# Tuning a minibinder against a Flavobacterium NlpE-domain protein

The target is an NlpE N-terminal domain-containing protein from Flavobacterium, and the sequence here may be just one domain of it.

Target sequence: MKKLLLIPVLLTMSFCDTANPNKSNMTTIINSECPSDGKCTIQLLKNKSMDKKIDGIGKLFYQLVDSDNKSVIIYEYNRNTEEGLQDGQHKEEIVFEIDNGVFDLKLKDAQLENVKMLFGRHCFCRGQAGFFAVSKGTLNLSQKESHVTFGLDFKVDEVPQLYTKVNATVVK

The site combines strands, which carry target K59, F61, K91, H122 and F131, with loops holding I57, D87, Q89 and the stretch from C123 to A129. The binder has 64 residues and meets this surface with three strands, nearby loops and a helix.

Starting binder: MVKEIRFYYQIRRDEDDGDDELYVLIRYEFFDENDNFLRLQLITYPIKDLPEALEVAERRAKEV

The two are predicted to dock like this:
Amino acid sequence: MKKLLLIPVLLTMSFCDTANPNKSNMTTIINSECPSDGKCTIQLLKNKSMDKKIDGIGKLFYQLVDSDNKSVIIYEYNRNTEEGLQDGQHKEEIVFEIDNGVFDLKLKDAQLENVKMLFGRHCFCRGQAGFFAVSKGTLNLSQKESHVTFGLDFKVDEVPQLYTKVNATVVK
Amino acid sequence: MVKEIRFYYQIRRDEDDGDDELYVLIRYEFFDENDNFLRLQLITYPIKDLPEALEVAERRAKEV
């Protein structure tokens, strides 16, 4: 007589990859309109700050440097490119830094320099590509441990803009 | 982390405005320590500034 193995399978549902409901409530979201001919992205670079520079010709740019008390937000529009076109790239970025310890931030016009806000326009266009200081607009920002939520209205008089508003939540 | 900056330049003609003027475009490409592409920047200069624009680009790439 063979022993009957009546072992109930206790772990038929050992999937550890159930959706974690605690994390599903906060995702990176762009709530502002993106031009329909491209894609918009946002990222937060933890423990980075902006080092703004002006070259000897007068062109503005920035470098990212390590920081233990700042983070950098980069929002970017990228035009969709047709296959085989090398000169079709058109990118427009907003970049600024925030203190890791700030909970609420409201900046207007010239105060936007407090976060080193730049508009980057990257295109094959004479005199209309590069970085430009943002000194007109309003930033409203809220920072939590897990995410940053902000609204920005801005204007750059020096060059054309494809968007003037950014509303987003970015997960850290 | 940016580990390398590569740069390229082009001398371009602005044909769209009916003005036959030359300009310099500098393309910067940023890479991390695994050679993954991170970012692109394009900066334009008047053609007369080409030598200085190249010196700027070389310095930016060297200072990484």
């Amino acid at each position: 007589m063979k022993k009957l193995l009546l072992i109930p399978v206790l772990l038929t549902m050992s999937f550890c990859d159930t959706a974690n409901p605690n994390k599903s409530n906060m995702t990176t979201i762009i709530n502002s309109e993106c031009p329909s001919d491209g894609k918009c992205t946002i990222q937060l670079l933890k423990n980075k700050s902006m080092d703004k520079k002006i070259d000897g010709i007068g062109k503005l740019f920035y470098q990212l440097v390590d920081s233990d008390n700042k983070s950098v937000i980069i929002y970017e529009y990228n035009r969709n490119t047709e296959e085989g076109l090398q000169d079709g790239q058109h990118k427009e970025e907003i970049v600024f830094e925030i203190d890791n310890g700030v909970f609420d931030l409201k900046l207007k016009d010239a105060q936007l320099e407090n976060v080193k806000m730049l508009f980057g326009r990257h295109c094959f266009c004479r005199g209309q590509a590069g970085f430009f200081a943002v000194s007109k607009g309003t930033l409203n920002l809220s920072q939590k441990e897990s995410h940053v939520t902000f609204g920005l209205d801005f204007k750059v008089d020096e060059v054309p803009q494809l968007y003037t508003k950014v509303n987003a939540t970015v997960v850290k | 982390m940016v580990k390398e900056i590569r740069f390229y330049y082009q001398i371009r003609r602005d044909e769209d405005d009916g003005d036959d003027e030359l300009y310099v475009l500098i393309r910067y490409e940023f890479f991390d320590e695994n050679d993954n592409f991170l970012r692109l920047q394009l900066i334009t200069y008047p053609i007369k500034d080409l030598p200085e624009a190249l010196e700027v680009a070389e310095r930016r790439a060297k200072e990484v």

Everything said here about binding rests on how the interfaces of predicted structures are rated, so structures and outcomes alike are computed, not measured. Each variant is built on the best design so far, called the reference, and compared with it. Mutations are always in the binder.

## The target's C123–A129 loop and F61

The first variant is D14->E, in a binder loop where the aspartate lies against target R126 and forms a salt bridge with it. Predicted binding is essentially unchanged, so the starting design remains the reference. E14 still touches R126 but loses the salt bridge, which may be dispensable because binder D19 and E21 also pair with that arginine.

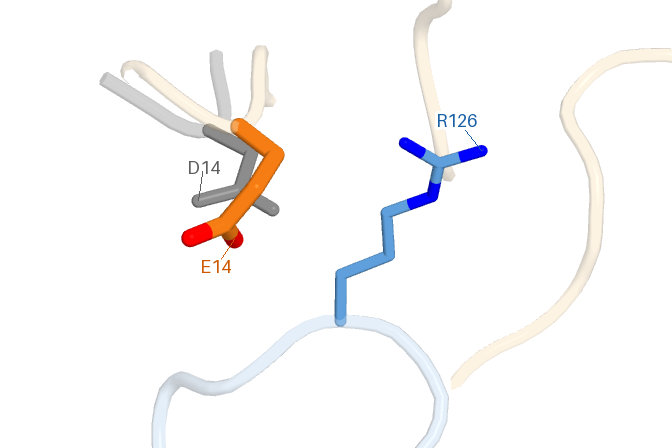
D14->E beside target R126, with the old side chain gray, the new one orange and target residues blue. The close-ups each come from a single predicted structure, whose polar contacts are dashed; the text goes by what most predictions agree on, which may be fewer bonds.

Next comes R39->Y/L42->S/T44->F/R60->K. In the binder's third strand, R39 only grazes the target, while L42 lies against target H122, C123 and F124 and makes backbone hydrogen bonds with H122 and G130. T44 hydrogen-bonds through its backbone to target K59 and also bonds to the backbone of G127. R60, in the helix, rests on target F61. The modelled interaction gets much weaker, with no reliable placement of the binder. Shrinking the leucine and replacing a small hydroxyl side chain with a ring are both plausible causes, but the four mutations cannot be separated.

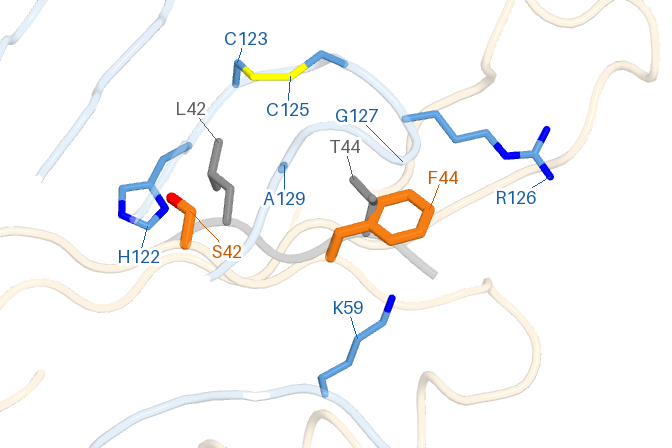
L42->S and T44->F with target K59, H122, C123 and nearby loop residues.

R60->E alone replaces the arginine lying on target F61. Predicted binding is weaker, and the pose becomes uncertain. Arginine's flat, positive end suits an aromatic face, and a shorter, negative glutamate is probably a poor substitute.

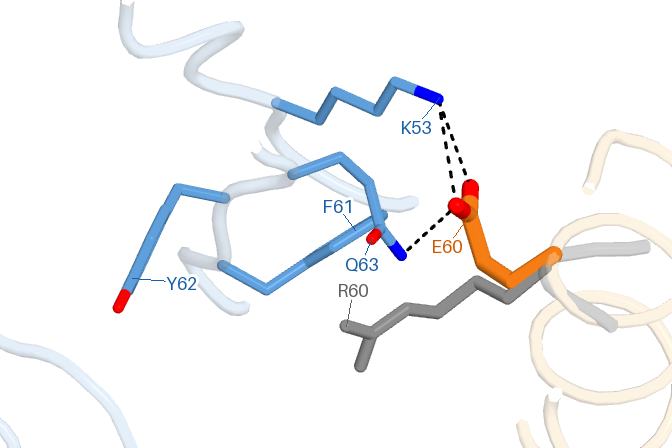
R60->E near target F61, Y62 and Q63.

Q10->H/Y45->L/E52->Q/R60->E includes the same mutation. Binder Q10 just brushes target F124, Y45 hydrogen-bonds to target D55 and contacts I57 and K59, and E52 also touches I57. Here predicted binding is greatly reduced, and no dependable pose emerges. The loss exceeds that of R60->E alone, so the other mutations seem to add to it, perhaps because leucine lacks tyrosine's hydroxyl and broad ring.

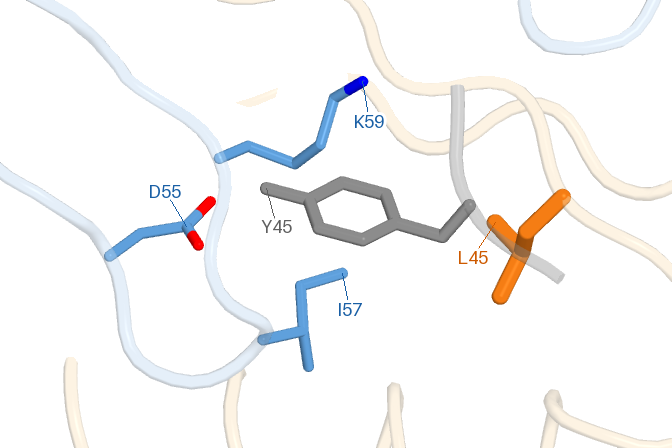
Y45->L with target D55, I57 and K59.

## Around target F124, R126 and I57

L25->I alters a residue of the binder's second strand that sits against target F124. There is little change in predicted binding, and the reference stays. I25 keeps the contact, and binder R12 now also leans on its salt-bridge partner, target D87. Either aliphatic side chain apparently covers the phenylalanine well enough.

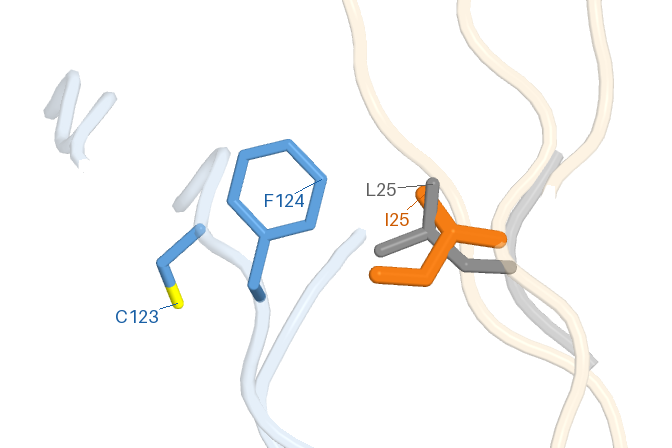
L25->I beside target C123 and F124.

D19->N takes the charge from a binder loop residue that forms a salt bridge with target R126. The modelled interaction stays about the same, and the mutation is not kept. N19 hardly reaches the arginine, suggesting again that one of its acidic partners can be spared.

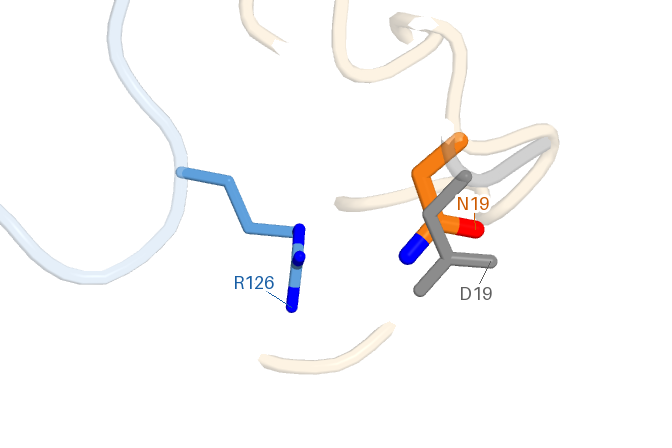
D19->N next to target R126.

In Q10->N/Y45->W/A53->G/R60->Q, binder Q10 and A53 start with only marginal contacts, to target F124 and I57 respectively. Y45 touches target D55, I57 and K59, and R60 touches F61. Predicted binding is far weaker, and the model cannot settle on a pose. Tryptophan may not reproduce the tyrosine's bond to D55, glycine tends to loosen a helix, and the arginine is gone, so several explanations compete.

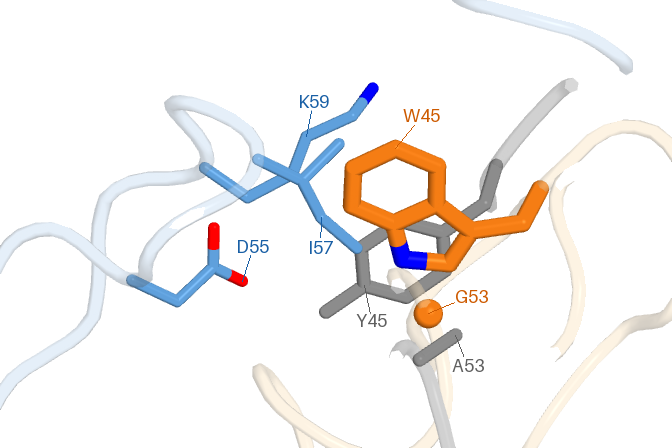
Y45->W and A53->G laid onto the reference pose, with target D55, I57 and K59.

D19->Y/L25->K changes one binder residue that pairs with target R126 and another that covers target F124. The modelled interaction gets weaker and its geometry is unresolved. Since D19 can lose its charge at little cost, a lysine against the phenylalanine is a reasonable suspect, though the bulky tyrosine could also contribute.

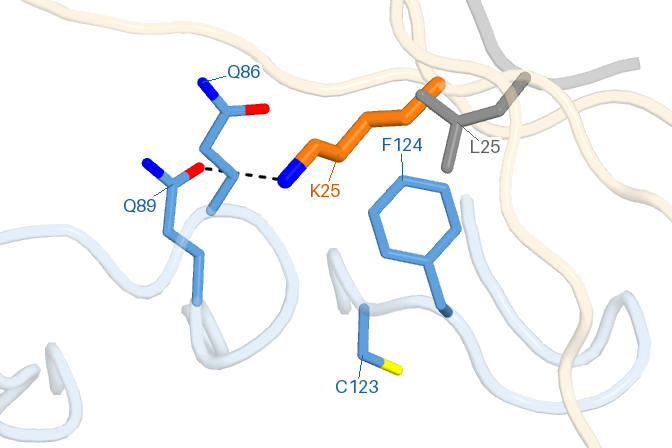
L25->K among target Q86, Q89, C123 and F124.

D49->V changes a binder loop aspartate that lies against target I57. Predicted binding is about level with the reference, which is retained. V49 keeps that contact and binder V56 gains one with I57, but a small hydrophobic group here seems to offer no clear advantage.

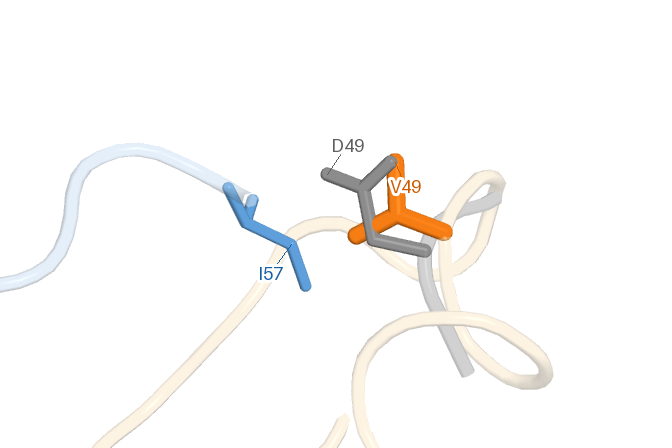
D49->V beside target I57.

## The binder's second and third strands and their neighbors

Y23->K/I43->A/E52->N/E63->R involves two strands and the helix. Binder Y23 hydrogen-bonds to the backbone of target F124 and lies along C125 and R126. I43 contacts target K59, E52 contacts I57, and E63 skims Q63. Predicted binding drops sharply, leaving no trustworthy pose. A lysine in place of Y23 would remove the ring and put positive charge near R126, one possible cause among the four.

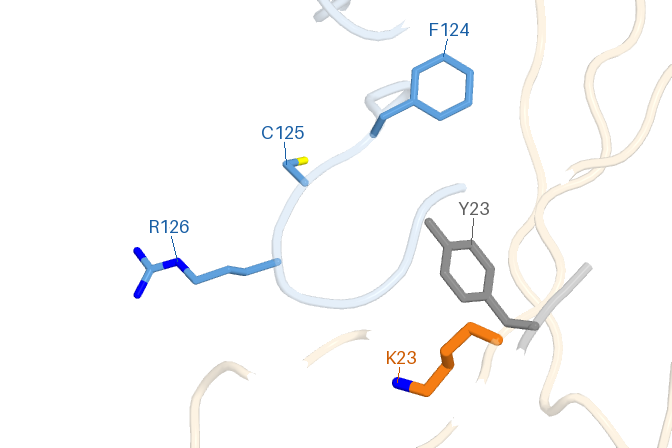
Y23->K with target F124, C125 and R126.

With I43->L/R60->M, the residues replaced are those resting on target K59 and F61. Predicted binding is reduced, and the binder's position is unclear. Methionine lacks arginine's charge and flat end, and leucine lacks the beta branch that favors a strand; either could matter.

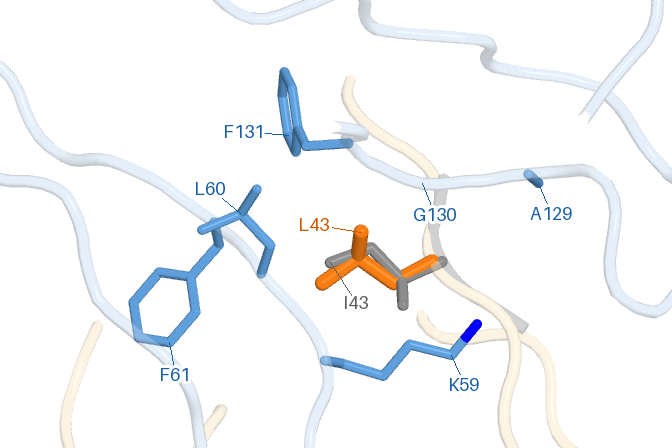
I43->L near target K59, F61, G130 and F131.

R12->M/R27->K/L42->N/D49->E comes next. Binder R12 forms a salt bridge with target D87 and touches F124, R27 hydrogen-bonds to Q89, L42 lies along H122 to F124, and D49 meets I57. The result is a weaker modelled interaction without a well-defined pose. Losing the salt bridge and putting a polar amide into the leucine's largely nonpolar setting may both contribute.

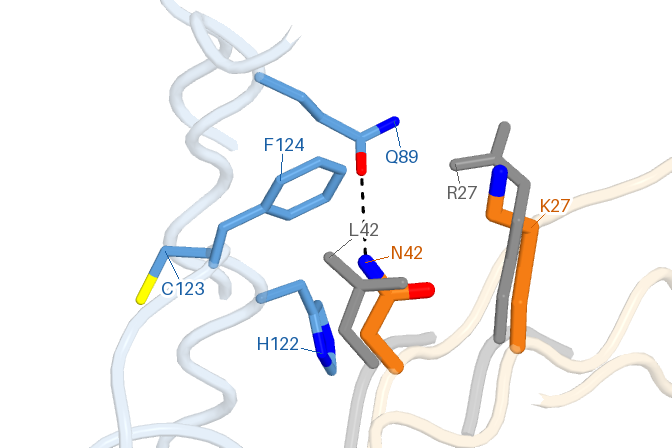
L42->N and R27->K with target Q89, H122, C123 and F124.

D49->Y returns to the aspartate beside target I57. Predicted binding is stronger, and this variant becomes the reference. Y49 has the same partner, so the contacts alone do not explain the gain. A broad ring may cover the isoleucine better than either aspartate or valine does.

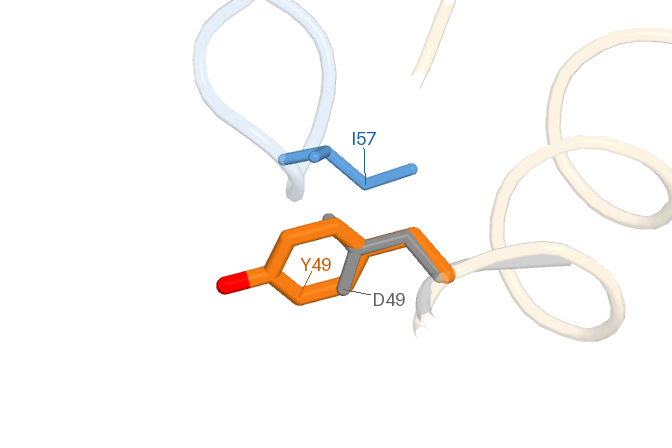
D49->Y beside target I57.

On that background comes E21->G/Q41->V/I43->M/T44->W. Binder E21 pairs with target R126, Q41 lies on H122 and F131, I43 touches K59, and T44 hydrogen-bonds to K59 and G127. The modelled interaction gets much weaker, and no convincing complex is found. Tryptophan may be too large for the threonine's place beside the target loop, although the other three mutations are not cleared.

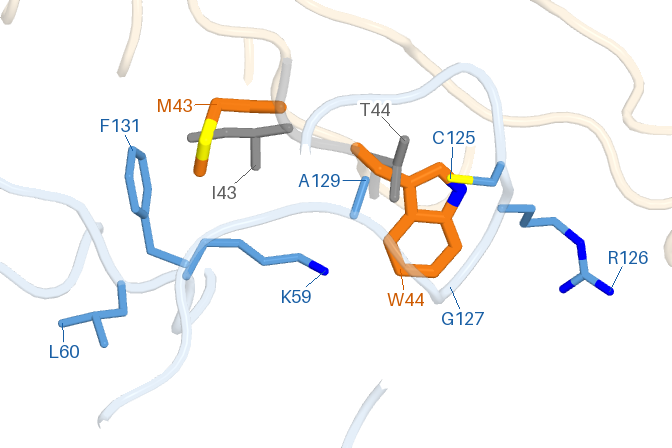
T44->W and I43->M with target K59, C125, G127, A129 and F131.

R12->H/E21->Q/L42->P/A53->K replaces the binder's salt-bridge partners for target D87 and R126, the leucine whose backbone bonds to target H122, and an alanine at the fringe of target I57. Predicted binding is greatly reduced, with the docking left in doubt. Proline has no backbone NH and distorts strands, so it could disrupt the pairing with the target, on top of the two lost charges.

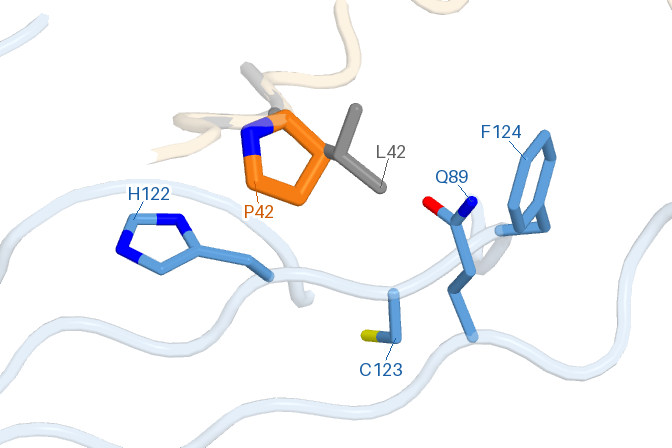
L42->P laid onto the reference pose, with target Q89, H122, C123 and F124.

## The third strand from target K91 to A129

L40->W/I43->V changes the binder residues that touch target K91 and K59, respectively. Predicted binding is much stronger, and both mutations join Y49 in the reference. W40 spreads across target Q89, K91 and H122 and makes a backbone hydrogen bond to K91. V43 keeps K59 and adds G130, while binder T44 gains a bond to the backbone of target C125. The large ring probably fills space that leucine leaves open, and valine may let the strand sit closer, but neither is tested alone.

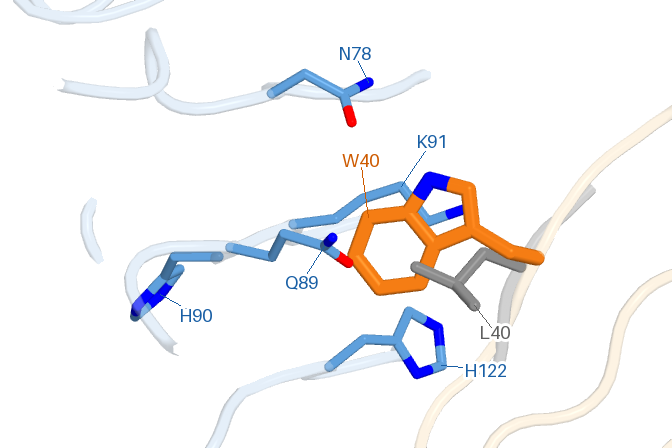
L40->W among target N78, Q89, H90, K91 and H122.

In M1->Q/D20->H/Q41->E/P46->D, binder M1 starts with faint contacts to target K48 and D66, and Q41 lies against H122 and F131. D20 and P46 have no consistent partner. Predicted binding is improved, so all four are carried forward. Q1 hydrogen-bonds to target K48, E41 keeps the glutamine's partners, and H20 and D46 still make no lasting contact. Binder T44 gains hydrogen bonds to the backbone of target A129, hinting at a better-seated strand, though no one mutation can be credited.

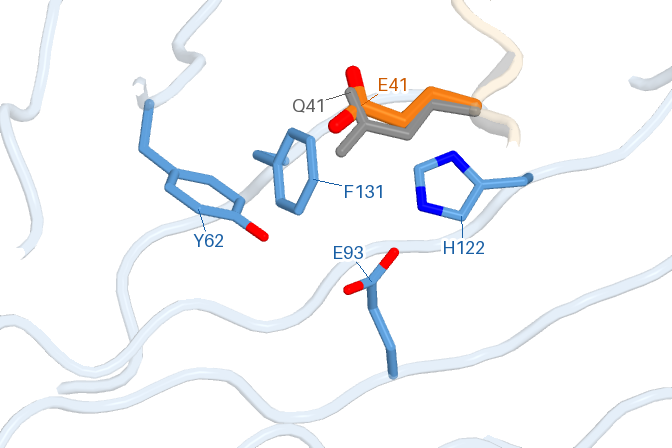
Q41->E with target Y62, E93, H122 and F131.

T44->I replaces a threonine that now hydrogen-bonds to the backbone of target C125, G127 and A129, as well as to K59 through its own backbone. The modelled interaction gets far weaker, and the reference stands. I44 keeps the K59 bond and touches C125 and A129, but all its hydrogen bonds to the loop are gone. Binder Y23 also loses its bond to target F124 and its contact with C125, and V43 loses G130. The threonine's hydroxyl probably holds this loop in place, which would also fit the losses in variants carrying phenylalanine or tryptophan here.

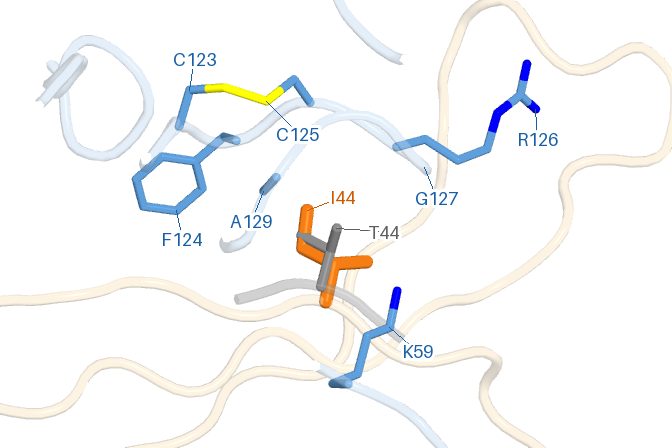
T44->I with target K59 and the loop from C123 to A129.

## What the target wants from a binder

The best design carries M1->Q/D20->H/L40->W/Q41->E/I43->V/P46->D/D49->Y. Its predicted binding is far stronger than that of the start, and its interface is modelled with confidence.

Final binder: QVKEIRFYYQIRRDEDDGDHELYVLIRYEFFDENDNFLRWELVTYDIKYLPEALEVAERRAKEV

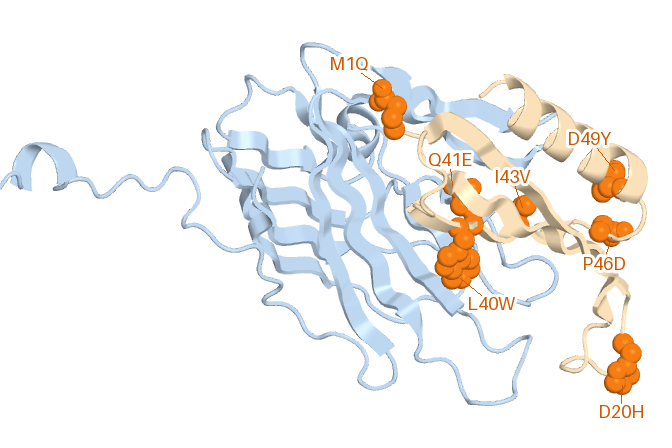
The final complex, with the target pale blue, the binder pale orange and side chains that differ from the start as orange spheres.

The predictions favor an interface built on binder residues 40 to 45, with backbone hydrogen bonds to target K91, H122, K59 and A129. The clearest preference is for threonine at 44, small and able to bond to the target loop. Around it, they favor a large aromatic at 40 together with valine at 43, leucine at 42, and tyrosine at 45 reaching target D55.

Elsewhere on the binder, single mutations support tyrosine at 49 against target I57 and arginine at 60 against target F61. Leucine and isoleucine do about equally well at 25, over target F124. Y23 along the target loop, R12 at target D87 and R27 at target Q89 look worth keeping, though they are changed only in groups. Target R126 is served by a cluster of binder acids, D14, D17 and E21 in the final design, and losing one salt bridge there appears to cost little.

The predictions argue most directly against isoleucine at binder position 44 and glutamate at 60. With less certainty, they also disfavor bulky rings at 44, proline or small polar residues at 42, lysine at 23 or 25, and replacing the tyrosine at 45.